The target is an AhpC/TSA family protein from Deinococci, and the sequence below may be one domain of it. The family is best known for enzymes that reduce peroxides using reactive cysteines. The binder is a nanobody of 122 residues, numbered straight along its chain rather than by an antibody scheme. Every structure and every gain or loss of binding described here was computed; none was measured.

Target sequence: MFFNVECAACVTRGIPFLKRLHHEYGGQVNVLGIHTSRGHRLLERDRVEPTVRRFAESFAKLPFPVALDLDGHIAETWQTEGTPHWLAFAVDGTLLRSVYGSQENAQTRLEYLLAELVQRP

Starting nanobody: QVQLVESGGGSAQPGGSLRLSCAVSGSSSTPNIMGWFRQAPGKQRELVARILSFDSEGNYADSVKGRFTISRDNGWNTVYLQSNSLKPEDSAVYYCNVYAFDRDGDREYDYWGQGTQVTVSS

Co-folded model of the target and the binder:
Amino acid sequence: MFFNVECAACVTRGIPFLKRLHHEYGGQVNVLGIHTSRGHRLLERDRVEPTVRRFAESFAKLPFPVALDLDGHIAETWQTEGTPHWLAFAVDGTLLRSVYGSQENAQTRLEYLLAELVQRP
Amino acid sequence: QVQLVESGGGSAQPGGSLRLSCAVSGSSSTPNIMGWFRQAPGKQRELVARILSFDSEGNYADSVKGRFTISRDNGWNTVYLQSNSLKPEDSAVYYCNVYAFDRDGDREYDYWGQGTQVTVSS
Repeated sequence: MFFNVECAACVTRGIPFLKRLHHEYGGQVNVLGIHTSRGHRLLERDRVEPTVRRFAESFAKLPFPVALDLDGHIAETWQTEGTPHWLAFAVDGTLLRSVYGSQENAQTRLEYLLAELVQRP
Repeated sequence: QVQLVESGGGSAQPGGSLRLSCAVSGSSSTPNIMGWFRQAPGKQRELVARILSFDSEGNYADSVKGRFTISRDNGWNTVYLQSNSLKPEDSAVYYCNVYAFDRDGDREYDYWGQGTQVTVSS
């Protein structure tokens, strides 16, 4: 999941949902958060890592790794529309889904995909 | 809906201090960022200070670093701006801002206060 701590939808809807996915599918699906600075300007570059660390370790207590996209290059390369943005990959690295948003139907679409993937022979 | 009420504005001497307060009320929104902006006559509205709802460290415009401190109470219902070493150029209308997720509308929203005047004598 691409997110930013300045993104209200990410913090309120996206992060709790990603924690549920990790809890429910964590033995079969690898979860990664990517904190992107693309389109967000509150935090100066040198303050991004310590602020995200406090968020992940102290506030949200994330049970999965978080990578930093300090210049927004990763978010741009994968053509994200903003935050939150979801990418799902097959084990062979094939991109299966690219979904933008925190709406309930976006989360439901991702859950259906993951349920289907874990049932694949 | 979020309601914002500023207080603590007024007049000060150069080198003086004022403490601005913003009371935040409303049950349908989860605040993510709280902060202060200001606008002097004939100028654009500018950021003064902002704080993330989960953090205790503020973020400041260069013009106020070391002089102004943003904070919030333990109940997360009030945001403060402690404005020290005031200068005539700090004179402006100060606006409270809350960026929040509105669960009723299922979207992000910016809320603004009515503004409070700060005047520093020249």

The site on the target combines helix and loop. Its greasy parts are Val5, Leu42, Phe55 and Phe59, with the small residues Ala8 and Ala9 close by. Three arginines, Arg13, Arg47 and Arg54, give it a strong positive character.

In the starting model, CDR1 placed Asn32 and Ile33 near the target's Val5, Glu6, Ala8 and Leu42. CDR2 set Leu52 and Phe54 against the greasy patch, while its Asp55 and Glu57 formed salt bridges with target arginines. CDR3 covered the helix carrying Ala8, Ala9, Thr12 and Arg13, using Tyr99, Phe101, Asp106 and Glu108. This design was the first lead.

### Mutant 1: Ile33Val, Asp55Ile, Tyr99Phe, Arg103Ser

This mutant carried one swap in CDR1, one in CDR2 and two in CDR3. It was predicted to bind much worse, and the current lead stayed in place. In the lead, the binder's Asp55 formed a salt bridge with the target's Arg54, Ile33 lay against Glu6 and Leu42, and Tyr99 touched Ala8. Arg103 sat near the target's Arg13, a pairing of like charges. The mutant could not be placed reliably, so its new contacts are unknown. Isoleucine cannot pair with an arginine, which may have contributed, but the four swaps were not separated.

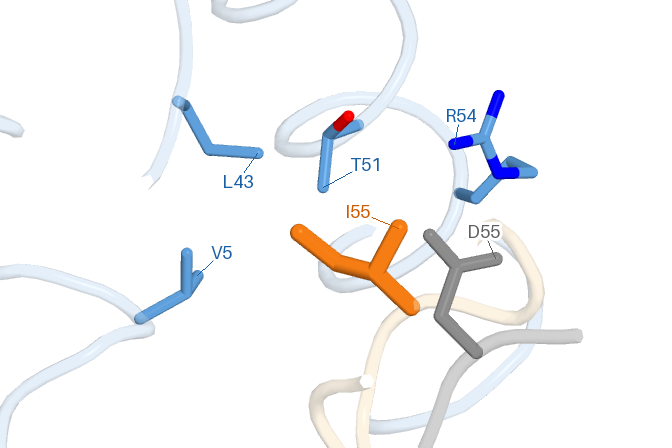
Close-up of Asp55Ile laid onto the earlier design's pose, with the old side chain in gray, the new one in orange and target residues Val5, Leu43, Thr51 and Arg54 in blue. Here and below, any dashes link polar atoms that lie close in one sampled model; a bond that most other predictions lack is treated as absent in the text.

### Mutant 2: Asn32Asp, Leu52Val, Phe54Gly, Tyr99Asp

Here CDR1 and CDR3 each gained an acid, while two CDR2 side chains shrank. Computed binding went down by a large margin, so the lead did not change. Before the swaps, the binder's Asn32 side chain hydrogen-bonded to the backbone of target Val5 and Glu6. Leu52 rested on Val5, Glu6 and Leu42, and Phe54 filled the area around Val5, Thr51, Phe55 and Phe59. No dependable pose came back. Glycine has no side chain to cover that greasy patch, a likely part of the loss, though the other three swaps may have mattered as well.

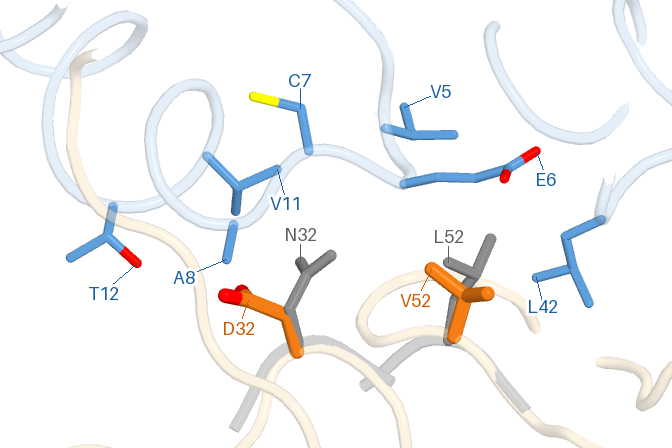
Close-up of Leu52Val and Asn32Asp laid onto the earlier design's pose, with target residues Val5, Glu6, Cys7, Ala8, Val11, Thr12 and Leu42.

### Mutant 3: Asp55Ala, Tyr99Met, Arg103Tyr, Glu108Trp

One CDR2 swap was joined by three in CDR3. The mutant was predicted to bind much worse than the current lead, which was kept. The lead's Glu108 touched the target's Ala8 and Ala9, and its side chain hydrogen-bonded to the backbone of Ala9. Asp55 again held Arg54, and Tyr99 again met Ala8. The model gave no trustworthy placement for the replacements. Two acids were lost at once beside a positively charged site, which probably hurt, but the contacts cannot divide the blame among four swaps.

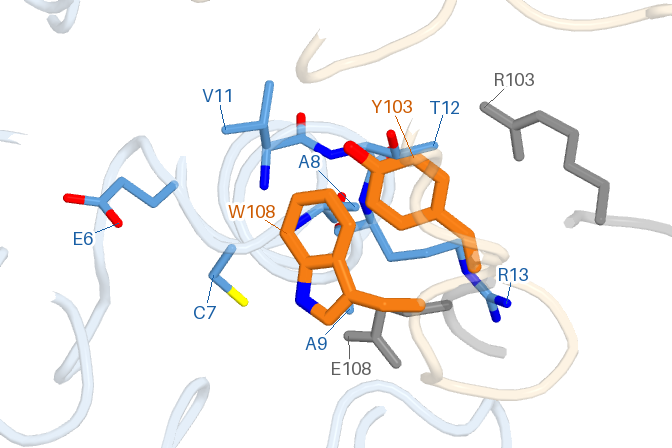
Close-up of Glu108Trp and Arg103Tyr laid onto the earlier design's pose, with target residues Glu6, Cys7, Ala8, Ala9, Val11, Thr12 and Arg13.

### Mutant 4: Thr30Ile, Phe54Ser, Glu57Ala, Phe101His

These swaps ran from CDR1 through CDR2 to CDR3. Computed binding fell far below that of the lead, which stayed as it was. Thr30 had made only marginal contact with the target's Thr12. The other three did more: Phe54 covered the greasy patch, Glu57 formed salt bridges with Arg47 and Arg54, and Phe101 lay across Ala8, Ala9, Thr12 and Arg13. The mutant's own contacts could not be read with confidence. Exchanging Phe54 for small, polar serine probably gave up greasy contact, but that swap was never tried alone.

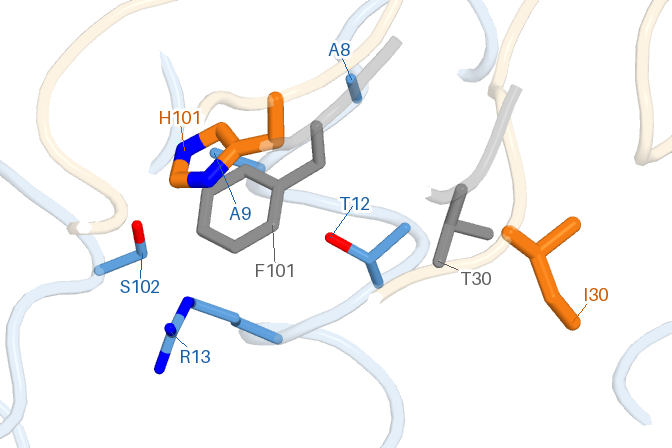
Close-up of Phe101His and Thr30Ile, with target residues Ala8, Ala9, Thr12, Arg13 and Ser102.

### Mutant 5: Asp55Gly, Glu57Asn

Both swaps lay in CDR2, and both removed a negative charge. This mutant, too, was predicted to bind much worse, and the lead carried on unchanged. In the lead, Asp55 paired with the target's Arg54, while Glu57 paired with both Arg47 and Arg54. Neither glycine nor asparagine carries a charge, so those salt bridges could not form, which is the likeliest reason for the drop. The pose was too uncertain to show what replaced them, and the two positions were not tested apart.

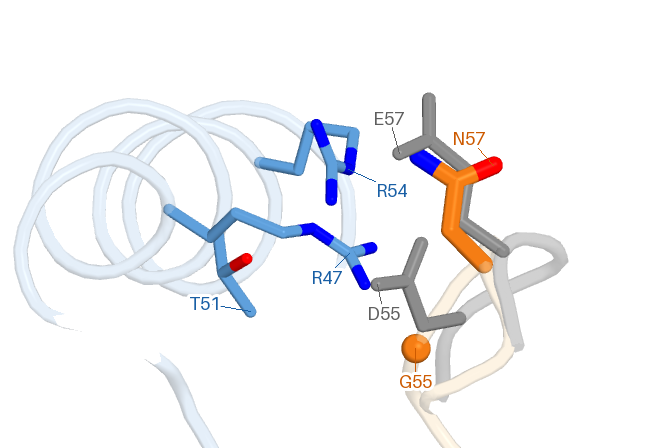
Close-up of Glu57Asn and Asp55Gly laid onto the earlier design's pose, with target residues Arg47, Thr51 and Arg54.

### Mutant 6: Leu52Met, Phe101Leu

One greasy side chain replaced another in CDR2 and again in CDR3. Computed binding went down, though less drastically than in a collapse, and the lead was retained. Met52 still lay against the target's Val5 and Glu6 but exchanged Leu42 for Leu43. Leu101 kept only Ala8, where Phe101 had also reached Ala9, Thr12 and Arg13. Elsewhere, the binder's Gly58 lost its backbone hydrogen bond to Arg47, and Asn59 lost its contacts with Leu42 and Arg47. Leucine is smaller than phenylalanine and lacks its ring, which may explain the reduced coverage by CDR3.

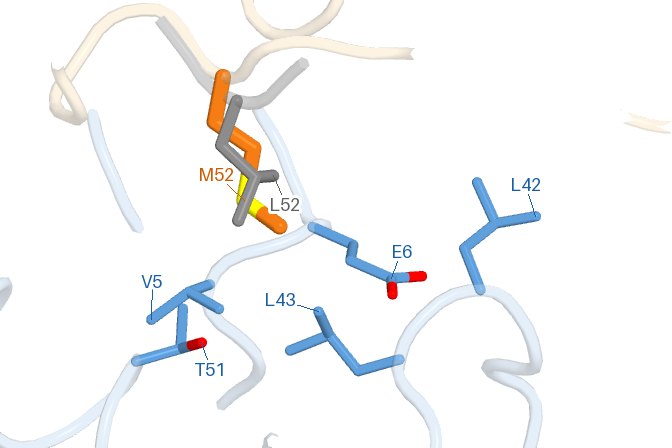
Close-up of Leu52Met, with target residues Val5, Glu6, Leu42, Leu43 and Thr51.

### Mutant 7: Asn32Tyr, Phe54Tyr, Asp55Met, Glu108Tyr

Three tyrosines and a methionine entered across the three CDRs. The mutant was predicted to bind worse, leaving the current lead in place. The nanobody also settled in a different pose. Tyr32 now met the target's Val11 and Phe59, with its side chain hydrogen-bonding to the backbone of Val11. Tyr54 kept Val5, Phe55 and Phe59 and added contacts with Arg54. Met55 lay on Glu6, Leu42 and Leu43, and Tyr108 moved to Thr12 and Pro16. New contacts were therefore plentiful, but two acids had gone, and the lost charge may have outweighed them.

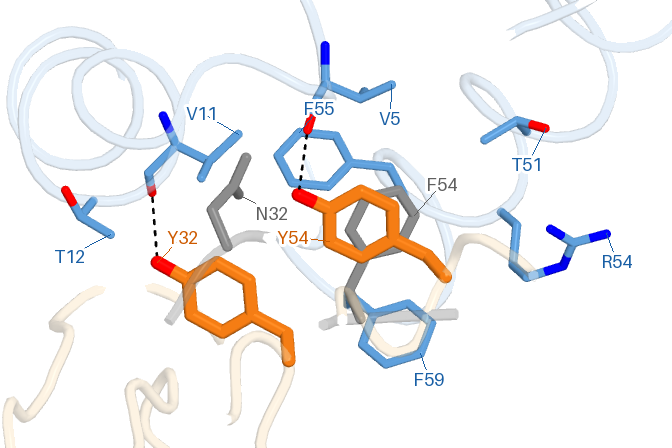
Close-up of Phe54Tyr and Asn32Tyr, with target residues Val5, Val11, Thr12, Thr51, Arg54, Phe55 and Phe59.

### Mutant 8: Thr30Ile, Asp106Ser

This pair joined a CDR1 swap to one in CDR3. Computed binding went down, and the lead was not replaced. Asp106 had formed a salt bridge with the target's Arg13; Ser106 made no lasting contact, and neither did Ile30. The binder's Asn32 also lost its hydrogen bond to the backbone of Val5, and Leu52 let go of Val5 and Leu42. Uncharged serine cannot replace the salt bridge, a plausible cause. The contacts do not explain why the losses spread to Asn32 and Leu52.

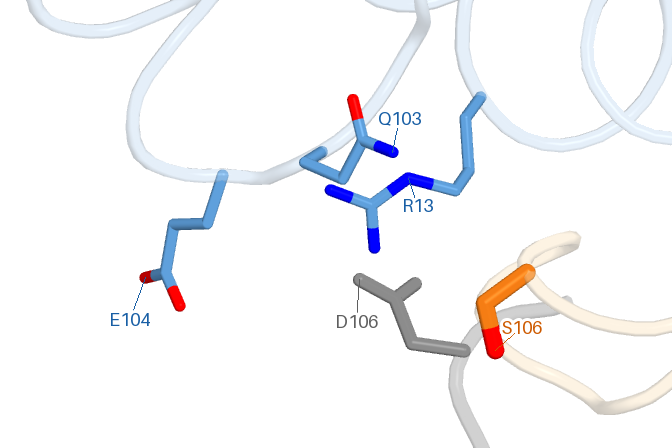
Close-up of Asp106Ser, with target residues Arg13, Gln103 and Glu104.

### Mutant 9: Ile33Leu, Glu108Asp

Both swaps were conservative, one in CDR1 and one in CDR3. This mutant was predicted to bind better and became the current lead, carrying Leu33 and Asp108 forward. Asp108 still touched the target's Ala8 and Ala9, and its side chain now hydrogen-bonded to the backbone of both, where Glu108 had reached only that of Ala9. Leu33 made weaker contact with Glu6 and Leu42 than Ile33 had, and Leu52 lost Glu6. The shorter acid may simply fit better here, although the two swaps were never separated.

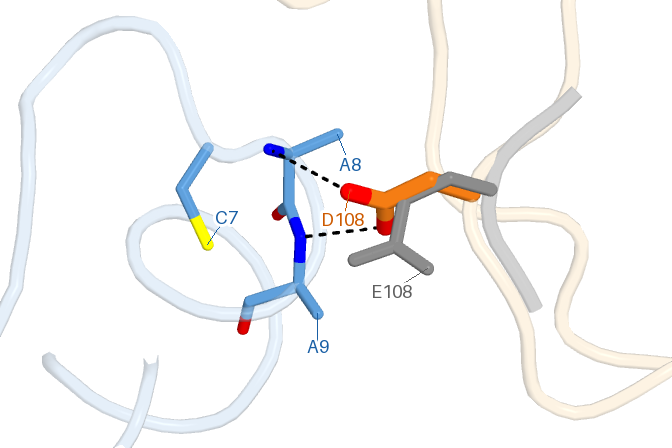
Close-up of Glu108Asp, with target residues Cys7, Ala8 and Ala9.

### Mutant 10: Leu52Ser, Asp108Glu

A polar residue entered CDR2, and position 108 in CDR3 returned to glutamate. The mutant was predicted to bind much worse than the new lead, which held its place. In that lead, Leu52 lay against the target's Val5 and Leu42, while Asp108 bonded to the backbone of Ala8 and Ala9. The mutant's pose was not reliable enough to trace either change. Serine is small and polar, a poor match for greasy neighbors, so Leu52Ser may account for much of the fall. The share due to Asp108Glu is unknown.

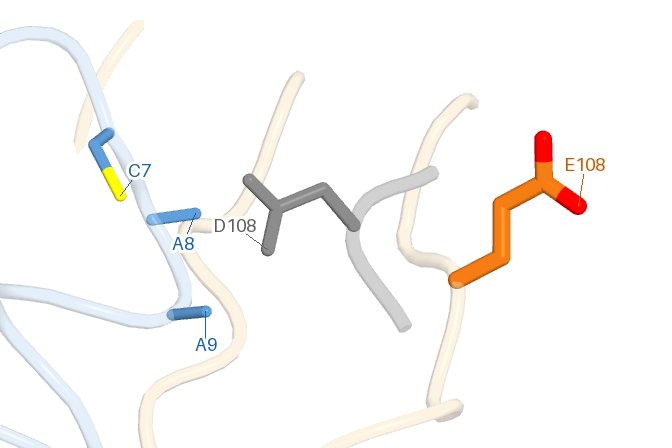
Close-up of Asp108Glu laid onto the earlier design's pose, with target residues Cys7, Ala8 and Ala9.

### Mutant 11: Leu33Val, Tyr99Phe, Phe101Val, Arg103Lys

One CDR1 swap came with three in CDR3. Computed binding dropped steeply, and the lead remained. This time the contacts could be followed. Val101 kept the target's Ala8 and Ala9 but lost Thr12 and Arg13. Phe99 shifted from Ala8 to Glu6, Val33 touched Glu6, and Lys103 found no stable partner. Asp108 also lost its contact with Ala9, while Leu52 gained Glu6. Valine is much smaller than phenylalanine, which probably explains the narrower reach at position 101, but not necessarily the whole fall.

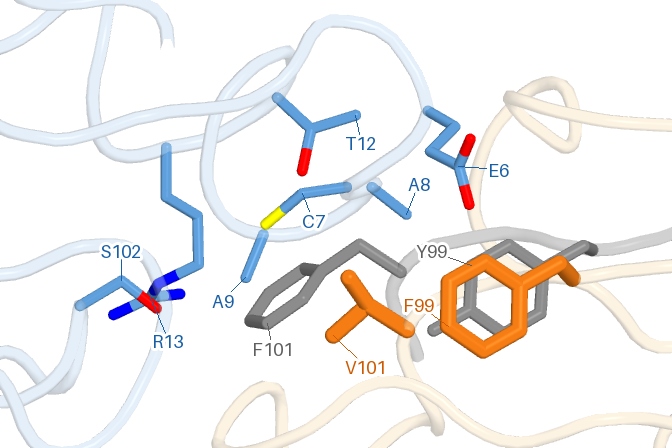
Close-up of Phe101Val and Tyr99Phe, with target residues Glu6, Cys7, Ala8, Ala9, Thr12, Arg13 and Ser102.

### Mutant 12: Asn32Leu, Asp106Tyr

A polar residue in CDR1 and an acidic one in CDR3 were both replaced. The result was predicted to bind much worse, so the lead was kept. Asn32 had supplied side-chain hydrogen bonds to the backbone of the target's Val5 and Glu6, as well as contact with Ala8. Asp106 had paired with Arg13 and touched Gln103. No clear pose emerged for Leu32 or Tyr106. A leucine side chain cannot hydrogen-bond, so those links to the target were probably lost, alongside the charge at position 106.

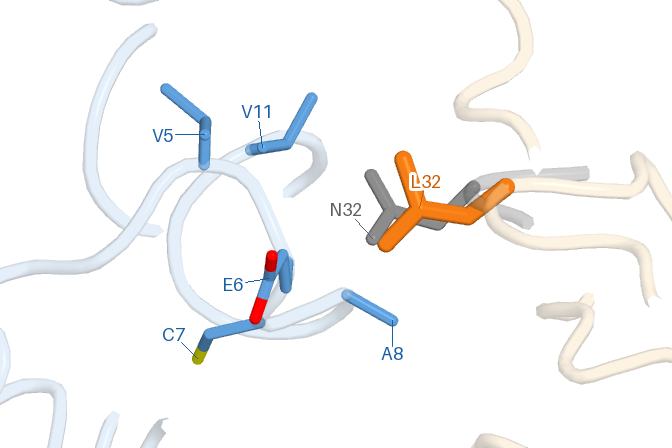
Close-up of Asn32Leu, with target residues Val5, Glu6, Cys7, Ala8 and Val11.

### Mutant 13: Phe101Tyr, Arg103Tyr, Gly105Glu, Asp106Glu

All four swaps fell in CDR3. Computed binding went up, and the mutant became the current lead with all four carried forward. Tyr101 held the same target residues as Phe101: Ala8, Ala9, Thr12 and Arg13. Tyr103 lay on Thr12, where Arg103 had sat close to Arg13. Glu106 kept Gln103 but not the salt bridge with Arg13, and Glu105 touched nothing steadily. Asn32 gained Val11, while Leu52 lost Leu42. Removing a like charge near Arg13 may have helped, but no single swap can claim the gain.

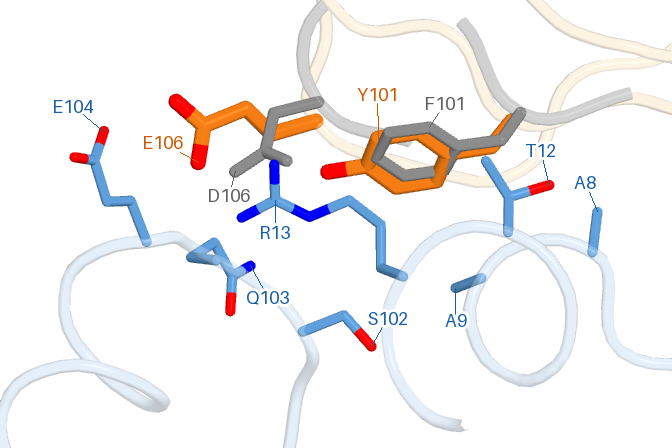
Close-up of Phe101Tyr and Asp106Glu, with target residues Ala8, Ala9, Thr12, Arg13, Ser102, Gln103 and Glu104.

### Mutant 14: Leu52Ile, Asp55Leu, Tyr99Gln, Glu106Asp

Two swaps in CDR2 accompanied two in CDR3. The mutant was predicted to bind worse, and the lead did not move. Ile52 touched the target's Leu43 instead of Val5, and Leu55 lay on Thr51 in place of the salt bridge with Arg54. Gln99 and Asp106 made only faint contacts. Glu57 lost both its arginine partners, and Asn59 its hydrogen bond to Arg47. Tyr101 and Tyr103 did gain contacts with Arg13. Losing the charge at position 55 probably weakened the hold on the arginines, though three other swaps were present.

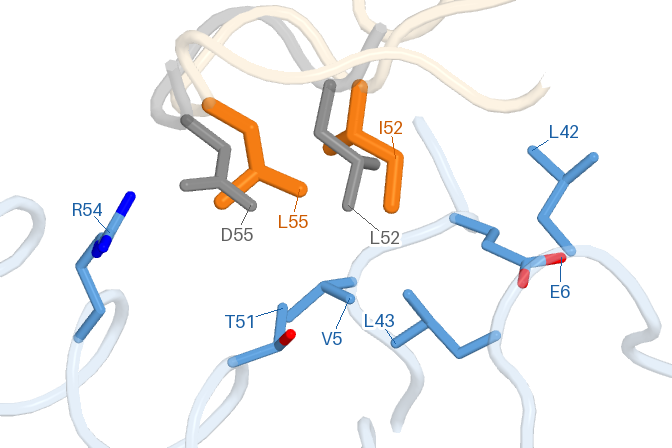
Close-up of Leu52Ile and Asp55Leu, with target residues Val5, Glu6, Leu42, Leu43, Thr51 and Arg54.

### Mutant 15: Leu33Phe, Asp55Leu, Glu106Asp, Asp108Gly

These swaps touched all three CDRs. Computed binding fell sharply, and the lead was left unchanged. In the lead, Asp55 paired with the target's Arg54, Asp108 bonded to the backbone of Ala8 and Ala9, Glu106 lay on Gln103, and Leu33 was only lightly engaged. The mutant's arrangement could not be settled. Glycine has no side chain with which to replace the bonds made by Asp108, a likely contributor among the four.

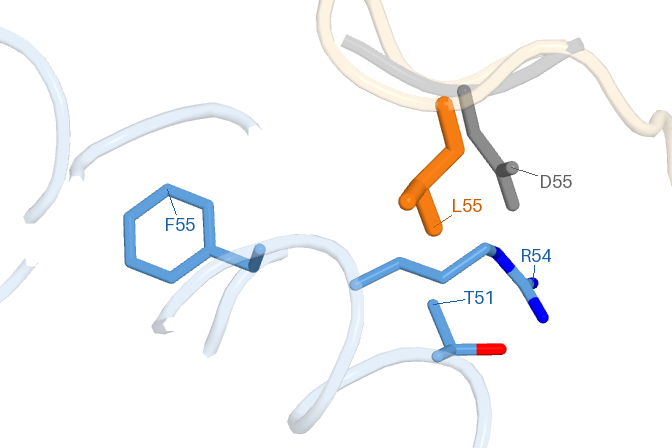
Close-up of Asp55Leu laid onto the earlier design's pose, with target residues Thr51, Arg54 and Phe55.

### The final design

The best design overall was mutant 13. It differs from the start by Ile33Leu, Phe101Tyr, Arg103Tyr, Gly105Glu, Asp106Glu and Glu108Asp. It is predicted to bind much better than the starting nanobody, with moderate confidence in the modelled interface.

Final nanobody: QVQLVESGGGSAQPGGSLRLSCAVSGSSSTPNLMGWFRQAPGKQRELVARILSFDSEGNYADSVKGRFTISRDNGWNTVYLQSNSLKPEDSAVYYCNVYAYDYDEERDYDYWGQGTQVTVSS

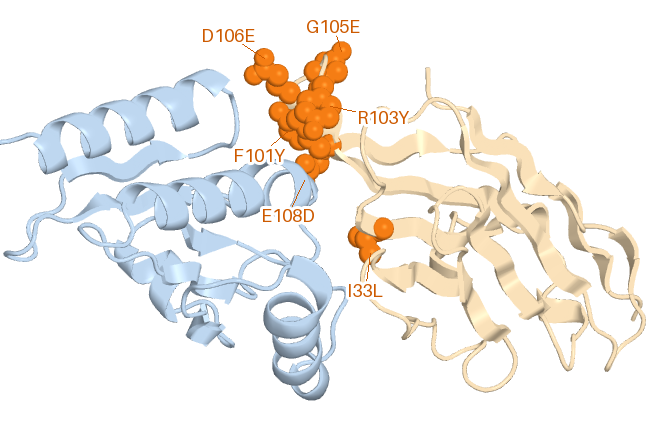
The whole final complex, with the target in pale blue, the binder in pale orange and the side chains that differ from the start shown as orange spheres.

### What this target wants from a binder

The predictions favor acids in CDR2 opposite the target's arginines: Asp55 for Arg54, and Glu57 for Arg47 and Arg54. Every mutant that replaced either one had lower computed binding, and when both were neutralized with no other change, the drop was large.

For the greasy patch around the target's Val5, Phe55 and Phe59, they favor Phe54 and Leu52. Smaller or polar replacements fared worse, as did Tyr54, Met52 and Ile52, though always alongside other swaps. In CDR1, Asn32 suits the exposed backbone of Val5 and Glu6; aspartate, tyrosine and leucine there all came with losses. Leu33 appeared in the better designs, but its contacts are slight.

On the helix bearing Ala8 to Arg13, a large aromatic at position 101 looks best, either phenylalanine or tyrosine; histidine, leucine and valine all appeared in weaker mutants. Tyr99 is also worth keeping. At position 108 a short acid, aspartate, is favored for the backbone of Ala8 and Ala9. Position 106 is less clear: aspartate and glutamate both occurred in leads, while serine and tyrosine did not.

What to avoid, on these predictions, is losing negative charge near the arginines or shrinking the side chains that cover the greasy patch. A positive residue at position 103, near Arg13, also looks unhelpful. Tyr103 is the better guess, but it appeared in one weak mutant as well as in the final design, so its own effect remains open.